Scientist: The target is a DUF4375 domain-containing protein from Streptomycetaceae.

Target sequence: MIDINEAVERASVRETDDLQRVGALLLVRYCSFYQDPKFSPWFEQSRMALASVVEAARSILSQGGGSIDLEEIKDSLSEVLEGSDPDGPPFETEIFDHLVFADEVLEFLQTPNRPALLSRAFEHAEELAEAHEEMGRAEYPSSDWEPAELAAMEADARTRDMQEDFGGAVALTRSEEFAQAYAEVIEKCYTAEDAGSGA

Starting minibinder: DDDDDEVEFTVTADFGRFGTFTKTITVPADSESLVAALQQEMRARALARLIRYYERRGNDDAARRALRVLRSLR

Predicted starting complex, target first:
Amino acid sequence: MIDINEAVERASVRETDDLQRVGALLLVRYCSFYQDPKFSPWFEQSRMALASVVEAARSILSQGGGSIDLEEIKDSLSEVLEGSDPDGPPFETEIFDHLVFADEVLEFLQTPNRPALLSRAFEHAEELAEAHEEMGRAEYPSSDWEPAELAAMEADARTRDMQEDFGGAVALTRSEEFAQAYAEVIEKCYTAEDAGSGA
Amino acid sequence: DDDDDEVEFTVTADFGRFGTFTKTITVPADSESLVAALQQEMRARALARLIRYYERRGNDDAARRALRVLRSLR
Repeated sequence: MIDINEAVERASVRETDDLQRVGALLLVRYCSFYQDPKFSPWFEQSRMALASVVEAARSILSQGGGSIDLEEIKDSLSEVLEGSDPDGPPFETEIFDHLVFADEVLEFLQTPNRPALLSRAFEHAEELAEAHEEMGRAEYPSSDWEPAELAAMEADARTRDMQEDFGGAVALTRSEEFAQAYAEVIEKCYTAEDAGSGA
Repeated sequence: DDDDDEVEFTVTADFGRFGTFTKTITVPADSESLVAALQQEMRARALARLIRYYERRGNDDAARRALRVLRSLR
């Protein structure tokens, strides 16, 4: 496994298209939980924003580093984030952190020659993976369900994304497996009450 | 390994012109308390990133609202 500093150093010798695919894979891993049933009409704009981000990421992965209008997507994120109530239920804050993550990755996709932006994205991703793994373990300490080792999975995905030539299907499958495990933690660890439904 | 049945979390953030934030949360180690505390730690870190997002966009009103919420967390 390579650490974030080593991964970012390798970015200087990667082509722009490869770096855009790395960012797209990050978006697939962390923004795919928008099908969670806790997305009520209250969160519909947020759900659509996450879905749009993942759709753009999949387009980048299937069609190569492309002409996706990243600024339009960032504008849609900003509409949600700037209209938000930071004092909302816990699930709303969970959503907003992922919208901020998406904005950070999109900024990297716009300027992939700025290694600090990639470092910021990887650090945020590592924190998300670690926090969700800890939450899953705290929720289900028994052997009835073992939450995935999200931190190790993220480190492995980061390492392979920065070291391997893309066979896009393999990299996408790896990130989709993470996304499913990640969404499962969110499903199991946030309740309807955490989404504001219990009031 | 310590059977004190408590867990401690610390969140620290620097917001430039909005100052710095440090909060330490200590909770019982039982499953229900740990999940709630981890959600609060994640919320604090999310709010810190949201404040930095608003700061980058020059939206001082939103940054101040988010900072007020962050400071009120238990």

Colleague: Every structure and binding change here is a computational prediction, not an observation.

Scientist: Should I expect the binder substitutions Leu47Phe, Tyr53Asp and Asn59His to leave binding intact, or change it?

Colleague: Change it, much for the worse, by prediction. Tyr53 lies against target Leu81, Val100 and Asp103, whereas Asp53 sits near the like-charged target Glu127 in a different binding pose. Phe47 finds target Thr93 and Phe96, and His59 reaches Glu104 and Arg120. Trading an aromatic ring for an acid on this acidic surface plausibly hurts, but no substitution is isolated.

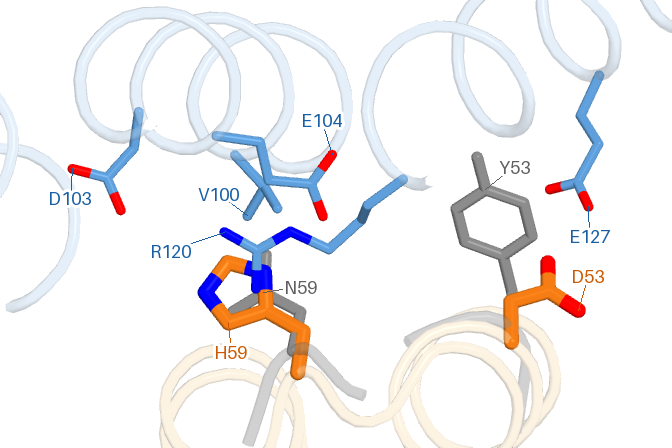
Tyr53Asp and Asn59His, with the old binder overlaid on the new pose, old side chains gray, new ones orange, and target Val100, Asp103, Glu104, Arg120 and Glu127 blue. Each close-up shows one of several predicted models, with close polar atoms joined by dashes; the text follows the consensus of the predictions, so the two can differ.

Scientist: What's the predicted effect of Arg49Ser?

Colleague: Neutral. In the binder's first helix, Arg49 forms salt bridges with target Asp97 and Glu127 and a hydrogen bond with His124. Serine hydrogen-bonds to Asp97 and touches Val100, which may compensate. The starting design remains the reference, our best so far.

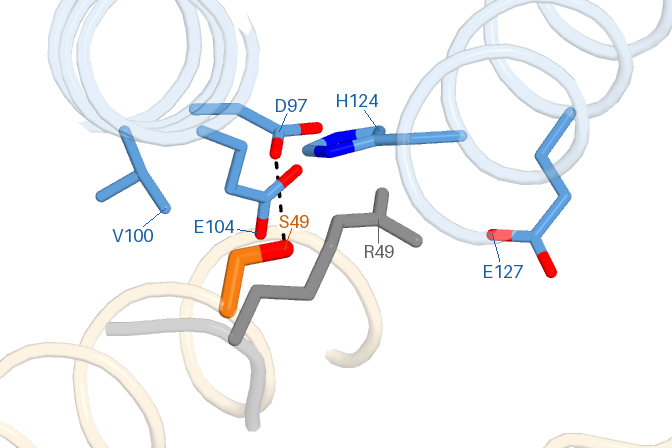
Arg49Ser with target Asp97, Val100, His124 and Glu127.

Scientist: Which direction does affinity move with Gln39Leu, Arg43Gln and Arg57Ser?

Colleague: Nowhere much, in the model. Leu39 keeps target Met135 and Tyr190 but loses a hydrogen bond to the Cys189 backbone. Gln43 retains Thr93 while giving up the arginine's links to Asp87 and Gly88, and Ser57 lets go of Ser78 and Glu82. Binder Tyr53 gains a hydrogen bond to target Ser78, but the contacts don't fully explain the tolerance.

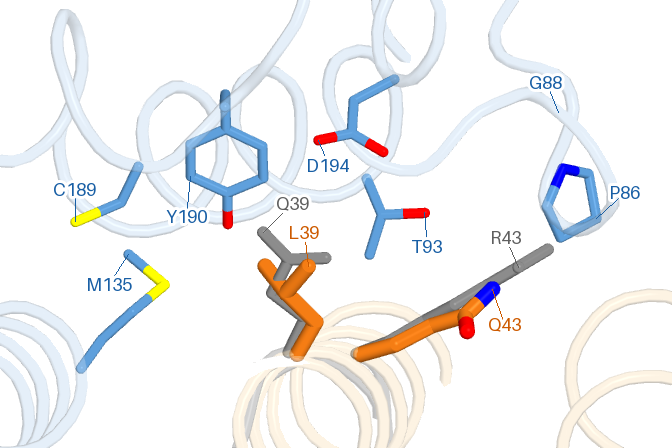
Arg43Gln and Gln39Leu with target Gly88, Thr93, Met135, Cys189 and Tyr190.

Scientist: Would Leu47Gly, Arg49Ile and Val69Ile together change binding?

Colleague: Yes, it's predicted to be far weaker. In the reference, Leu47 grazes target Pro86, Arg49 has its salt bridges, and Val69, in the second helix, rests on target Pro86 and Asp87. This variant can't be placed reliably, so its contacts are unknown. Glycine might destabilize the first helix, though that is conjecture.

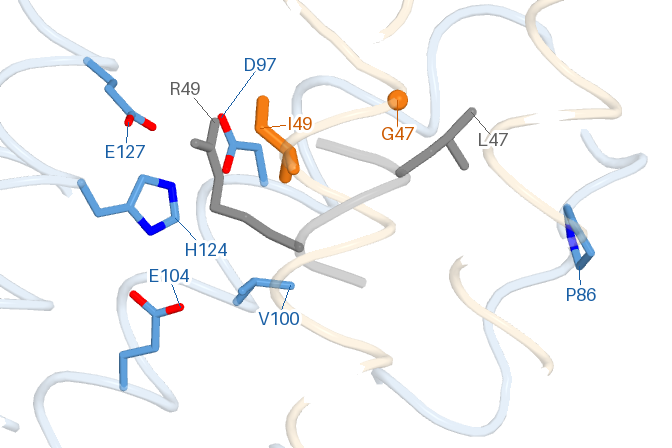
Arg49Ile and Leu47Gly with target Pro86, Asp97, His124 and Glu127.

Scientist: What's the effect of Met42Phe, Ala46Arg and Val69Arg?

Colleague: Negative, the model says. Met42 nestles against target Ala131, His132 and Met135; as the pose shifts, Phe42 meets Glu130, Ala131 and Glu134 instead. Arg46 keeps alanine's contact with target Asp97 and pairs with Glu94, while Arg69 leaves Pro86 and Asp87 for Glu92 and Thr93. The added bulk may displace the binder, outweighing the new salt bridges.

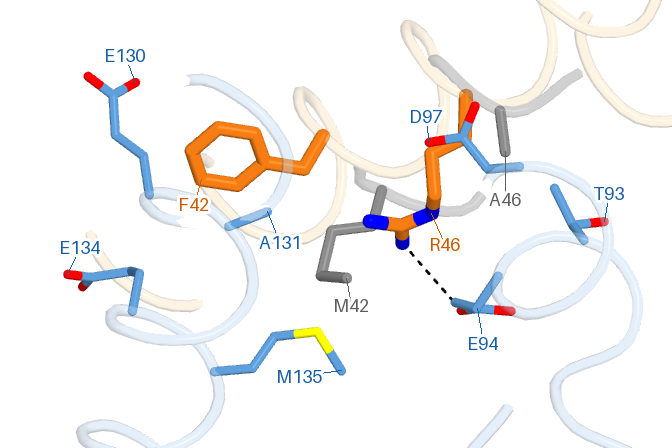
Met42Phe and Ala46Arg with target Glu94, Asp97, Glu130, Ala131, Glu134 and Met135.

Scientist: Which way does affinity go with Gln39Trp?

Colleague: It's expected to stay put. Tryptophan keeps glutamine's target neighbors, adds Phe91 and Glu94, and hydrogen-bonds to Glu139 and Glu193. However, binder Ala66 and Val69 come off target Pro86, and binder Arg43 switches from Asp87 to Glu94. Gains and losses may cancel.

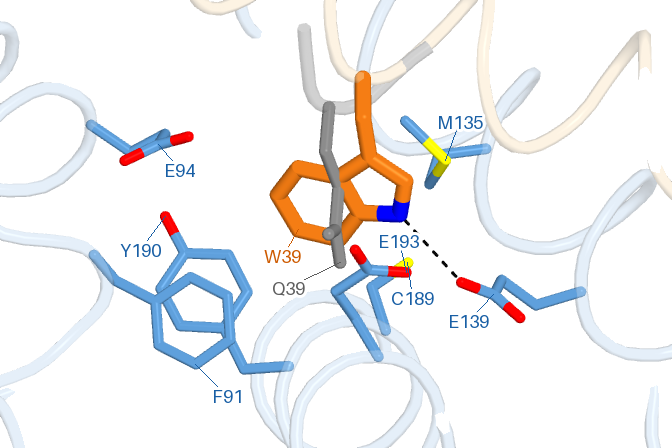
Gln39Trp with target Phe91, Glu94, Met135, Glu139, Tyr190 and Glu193.

Scientist: Should I expect Arg57Pro to leave binding intact?

Colleague: No, the prediction is weaker binding. Arg57's hydrogen bond to target Ser78 and salt bridge to Glu82 vanish, and binder Tyr54 stops packing against target Leu81. The earlier variant with Ser57 lost the same two bonds harmlessly, so proline's distortion of the helix is the likelier cause.

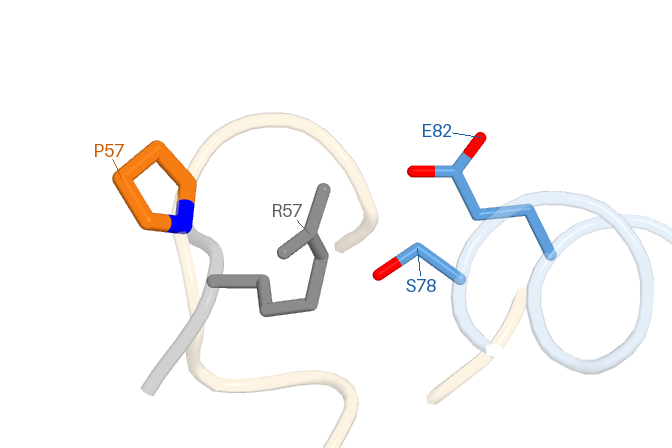
Arg57Pro with target Ser78 and Glu82.

Scientist: What does Met42Arg do to predicted binding?

Colleague: Helps. Arginine preserves methionine's packing against target His132 and Met135 and adds salt bridges to Glu94, Asp97 and Glu127. Its long aliphatic stem and charged tip seem suited to a packing site bordered by acids. Binder Arg49 meanwhile trades its bridge to target Asp97 for one to Glu104. This variant becomes the reference.

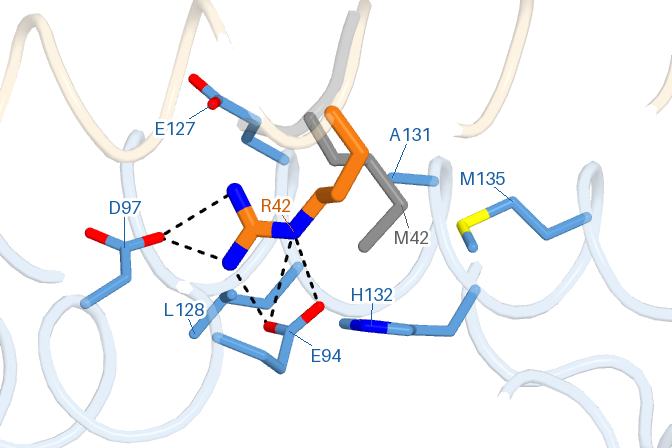
Met42Arg with target Glu94, Asp97, Glu127, His132 and Met135.

Scientist: Where does affinity head with Glu41Lys, Arg45Gln and Ala48Ile?

Colleague: Upward, by prediction. Glu41 sits close to the like-charged target Glu134, and lysine turns that into a salt bridge. Gln45 leans on target Glu127 as arginine did, and position 48 has no lasting contact either way. The bridges from binder Arg42 to Glu127 and Arg49 to Glu104 drop out. Charge reversal is a plausible explanation, though not isolated. All three substitutions join Arg42 in the reference.

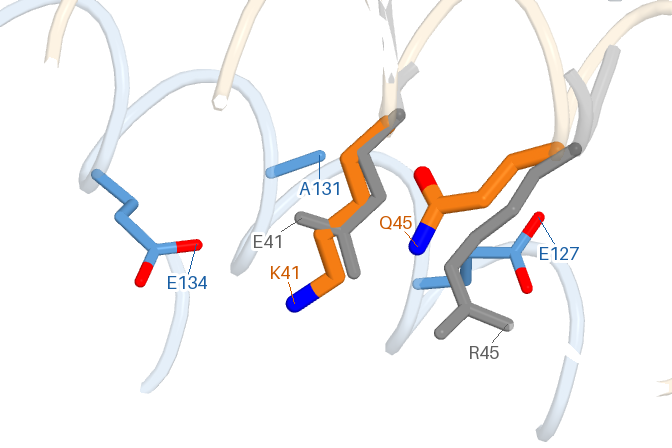
Arg45Gln and Glu41Lys with target Glu127, Ala131 and Glu134.

Scientist: Does Tyr54Phe leave binding intact, or change it?

Colleague: It leaves modelled binding about intact. Removing the hydroxyl costs hydrogen bonds to target Ser84 and the Leu81 backbone, and binder Arg57 loses its bridge to target Glu82. The ring still lies against Leu81 and Glu82, suggesting that packing matters more here.

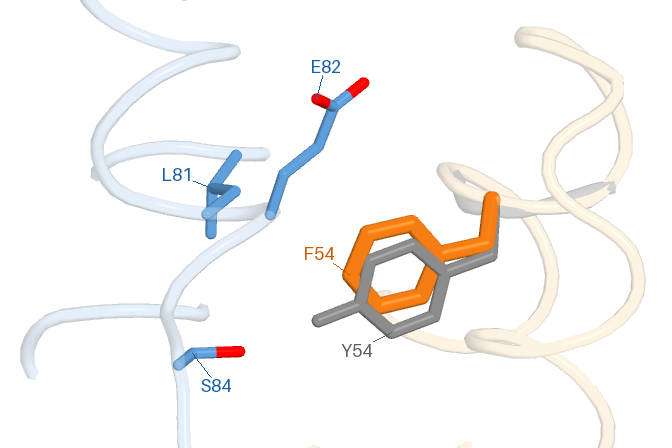
Tyr54Phe with target Leu81, Glu82 and Ser84.

Scientist: What's the effect of Arg42Val, Gln45Asn and Arg56Pro?

Colleague: Strongly negative, as computed. Val42 retains only target Met135, losing His132 and the bridges to Glu94 and Asp97. The shorter Asn45 no longer holds Glu127. Pro56 forfeits arginine's bridges to target Asp103 and Glu104, and neighboring binder Arg57 loses its partners too. Lost charge pairing and a disturbed helix could both contribute.

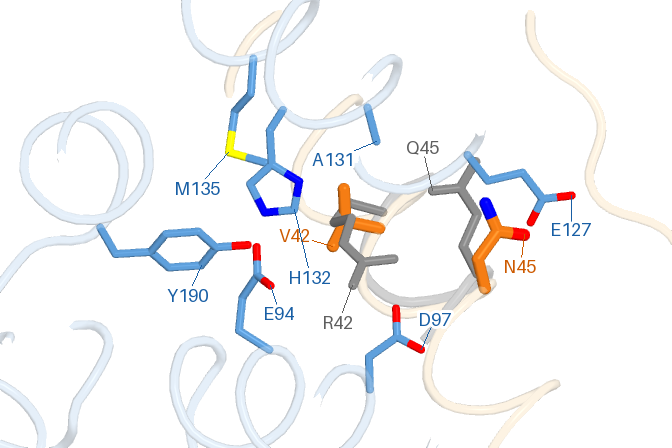
Arg42Val and Gln45Asn with target Glu94, Asp97, Glu127, His132 and Met135.

Scientist: Which direction does affinity take with Arg49Ser, Tyr54Phe and Arg65Lys?

Colleague: Predicted affinity holds about level. Ser49 again exchanges target His124 and Glu127 for a hydrogen bond to Asp97 and contact with Val100. Phe54 keeps its packing without the hydrogen bonds, and Lys65 settles onto target Pro86, which arginine only brushes. That fits the earlier tolerance at 49 and 54.

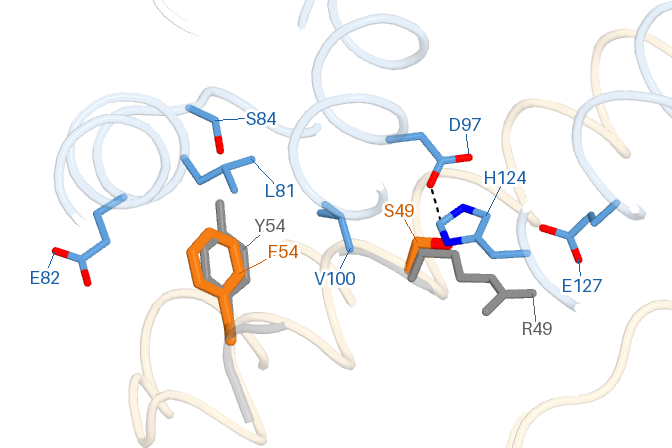
Arg49Ser and Tyr54Phe with target Leu81, Glu82, Ser84, Asp97, Val100 and Glu127.

Scientist: Should I expect Arg57Lys to change binding?

Colleague: No, the prediction barely moves. Lysine leaves target Ser78 and Glu82 for a salt bridge with Asp103, near the like-charged Lys74. As with serine, arginine's particular partners appear dispensable.

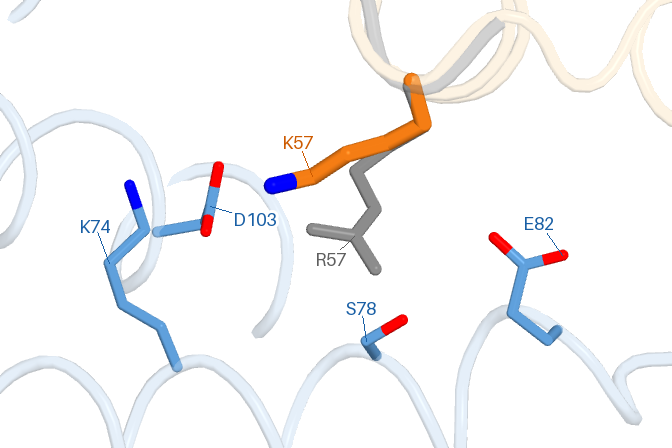
Arg57Lys with target Lys74, Ser78, Glu82 and Asp103.

Scientist: And the effect of Gln39Val, Arg42Trp and Ala66His?

Colleague: Sharply negative, in the model. Val39 loses glutamine's faint touch on target Met135 and Cys189. Trp42 contacts only Ala131, abandoning both salt bridges along with His132 and Met135. His66 keeps target Pro86 and adds a hydrogen bond to Ser84, while binder Leu34 and Leu38 lose target Ala138 and Met135, respectively. I suspect position 42, given arginine's benefit there, but can't separate the three.

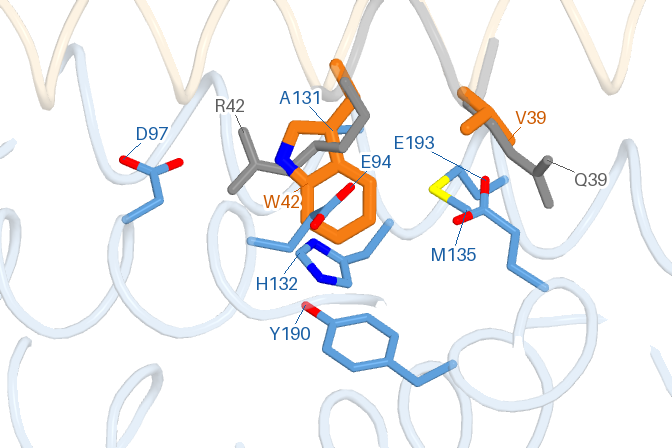
Arg42Trp and Gln39Val with target Glu94, Asp97, Ala131, His132 and Met135.

Scientist: Which way does Tyr53Phe move affinity?

Colleague: Essentially nowhere, by prediction. Phenylalanine keeps target Leu81, Val100 and Asp103 and also touches Ser78, so the ring seems sufficient without the hydroxyl. The reference stays.

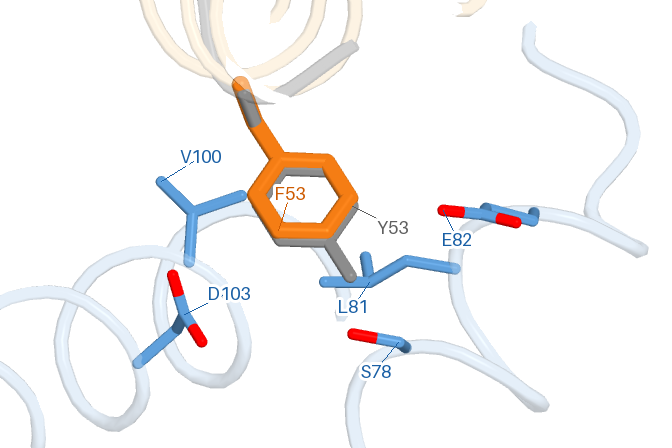
Tyr53Phe with target Ser78, Leu81, Glu82, Val100 and Asp103.

Scientist: So which design comes out best?

Colleague: The one carrying Glu41Lys, Met42Arg, Arg45Gln and Ala48Ile. It is predicted to bind better than the start, with a confidently modelled interface.

Final sequence: DDDDDEVEFTVTADFGRFGTFTKTITVPADSESLVAALQQKRRAQALIRLIRYYERRGNDDAARRALRVLRSLR

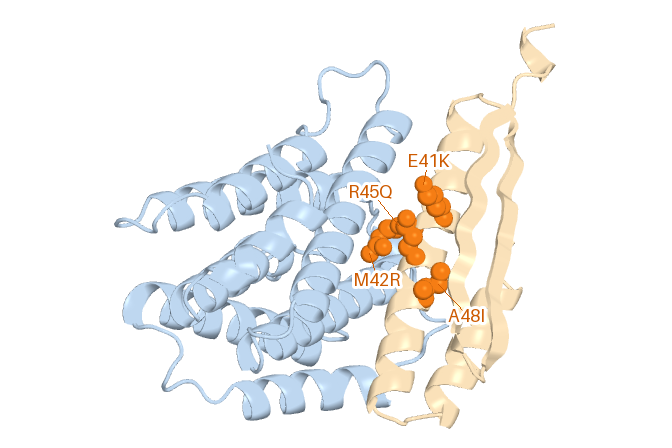
The final complex, with the target pale blue, the binder pale orange and side chains differing from the start as orange spheres.

Scientist: What does this target want from a binder?

Colleague: The predictions favor an unbroken helix combining well-placed positive charges with nonpolar packing. The clearest preference is arginine at binder position 42, reaching target Glu94 and Asp97 while lying against His132 and Met135. Lysine at 41, opposite target Glu134, has support as part of a combination. Either tyrosine or phenylalanine serves at 53 and 54, around target Leu81.

Binder Leu34, Val35 and Leu38 cover the target surface from Glu134 to Glu139, Leu47 and Leu50 meet Thr93 and Phe96, Arg56 pairs with Asp103 and Glu104, and Ala66 and Val69 rest on Pro86, though none is varied alone. Positions 39, 49 and 57 allow some latitude, so extra contacts don't guarantee better predicted binding.

The predictions argue against proline at 57 and, from combined substitutions only, against proline at 56, glycine at 47, aspartate at 53, and valine or bulky aromatics at 42.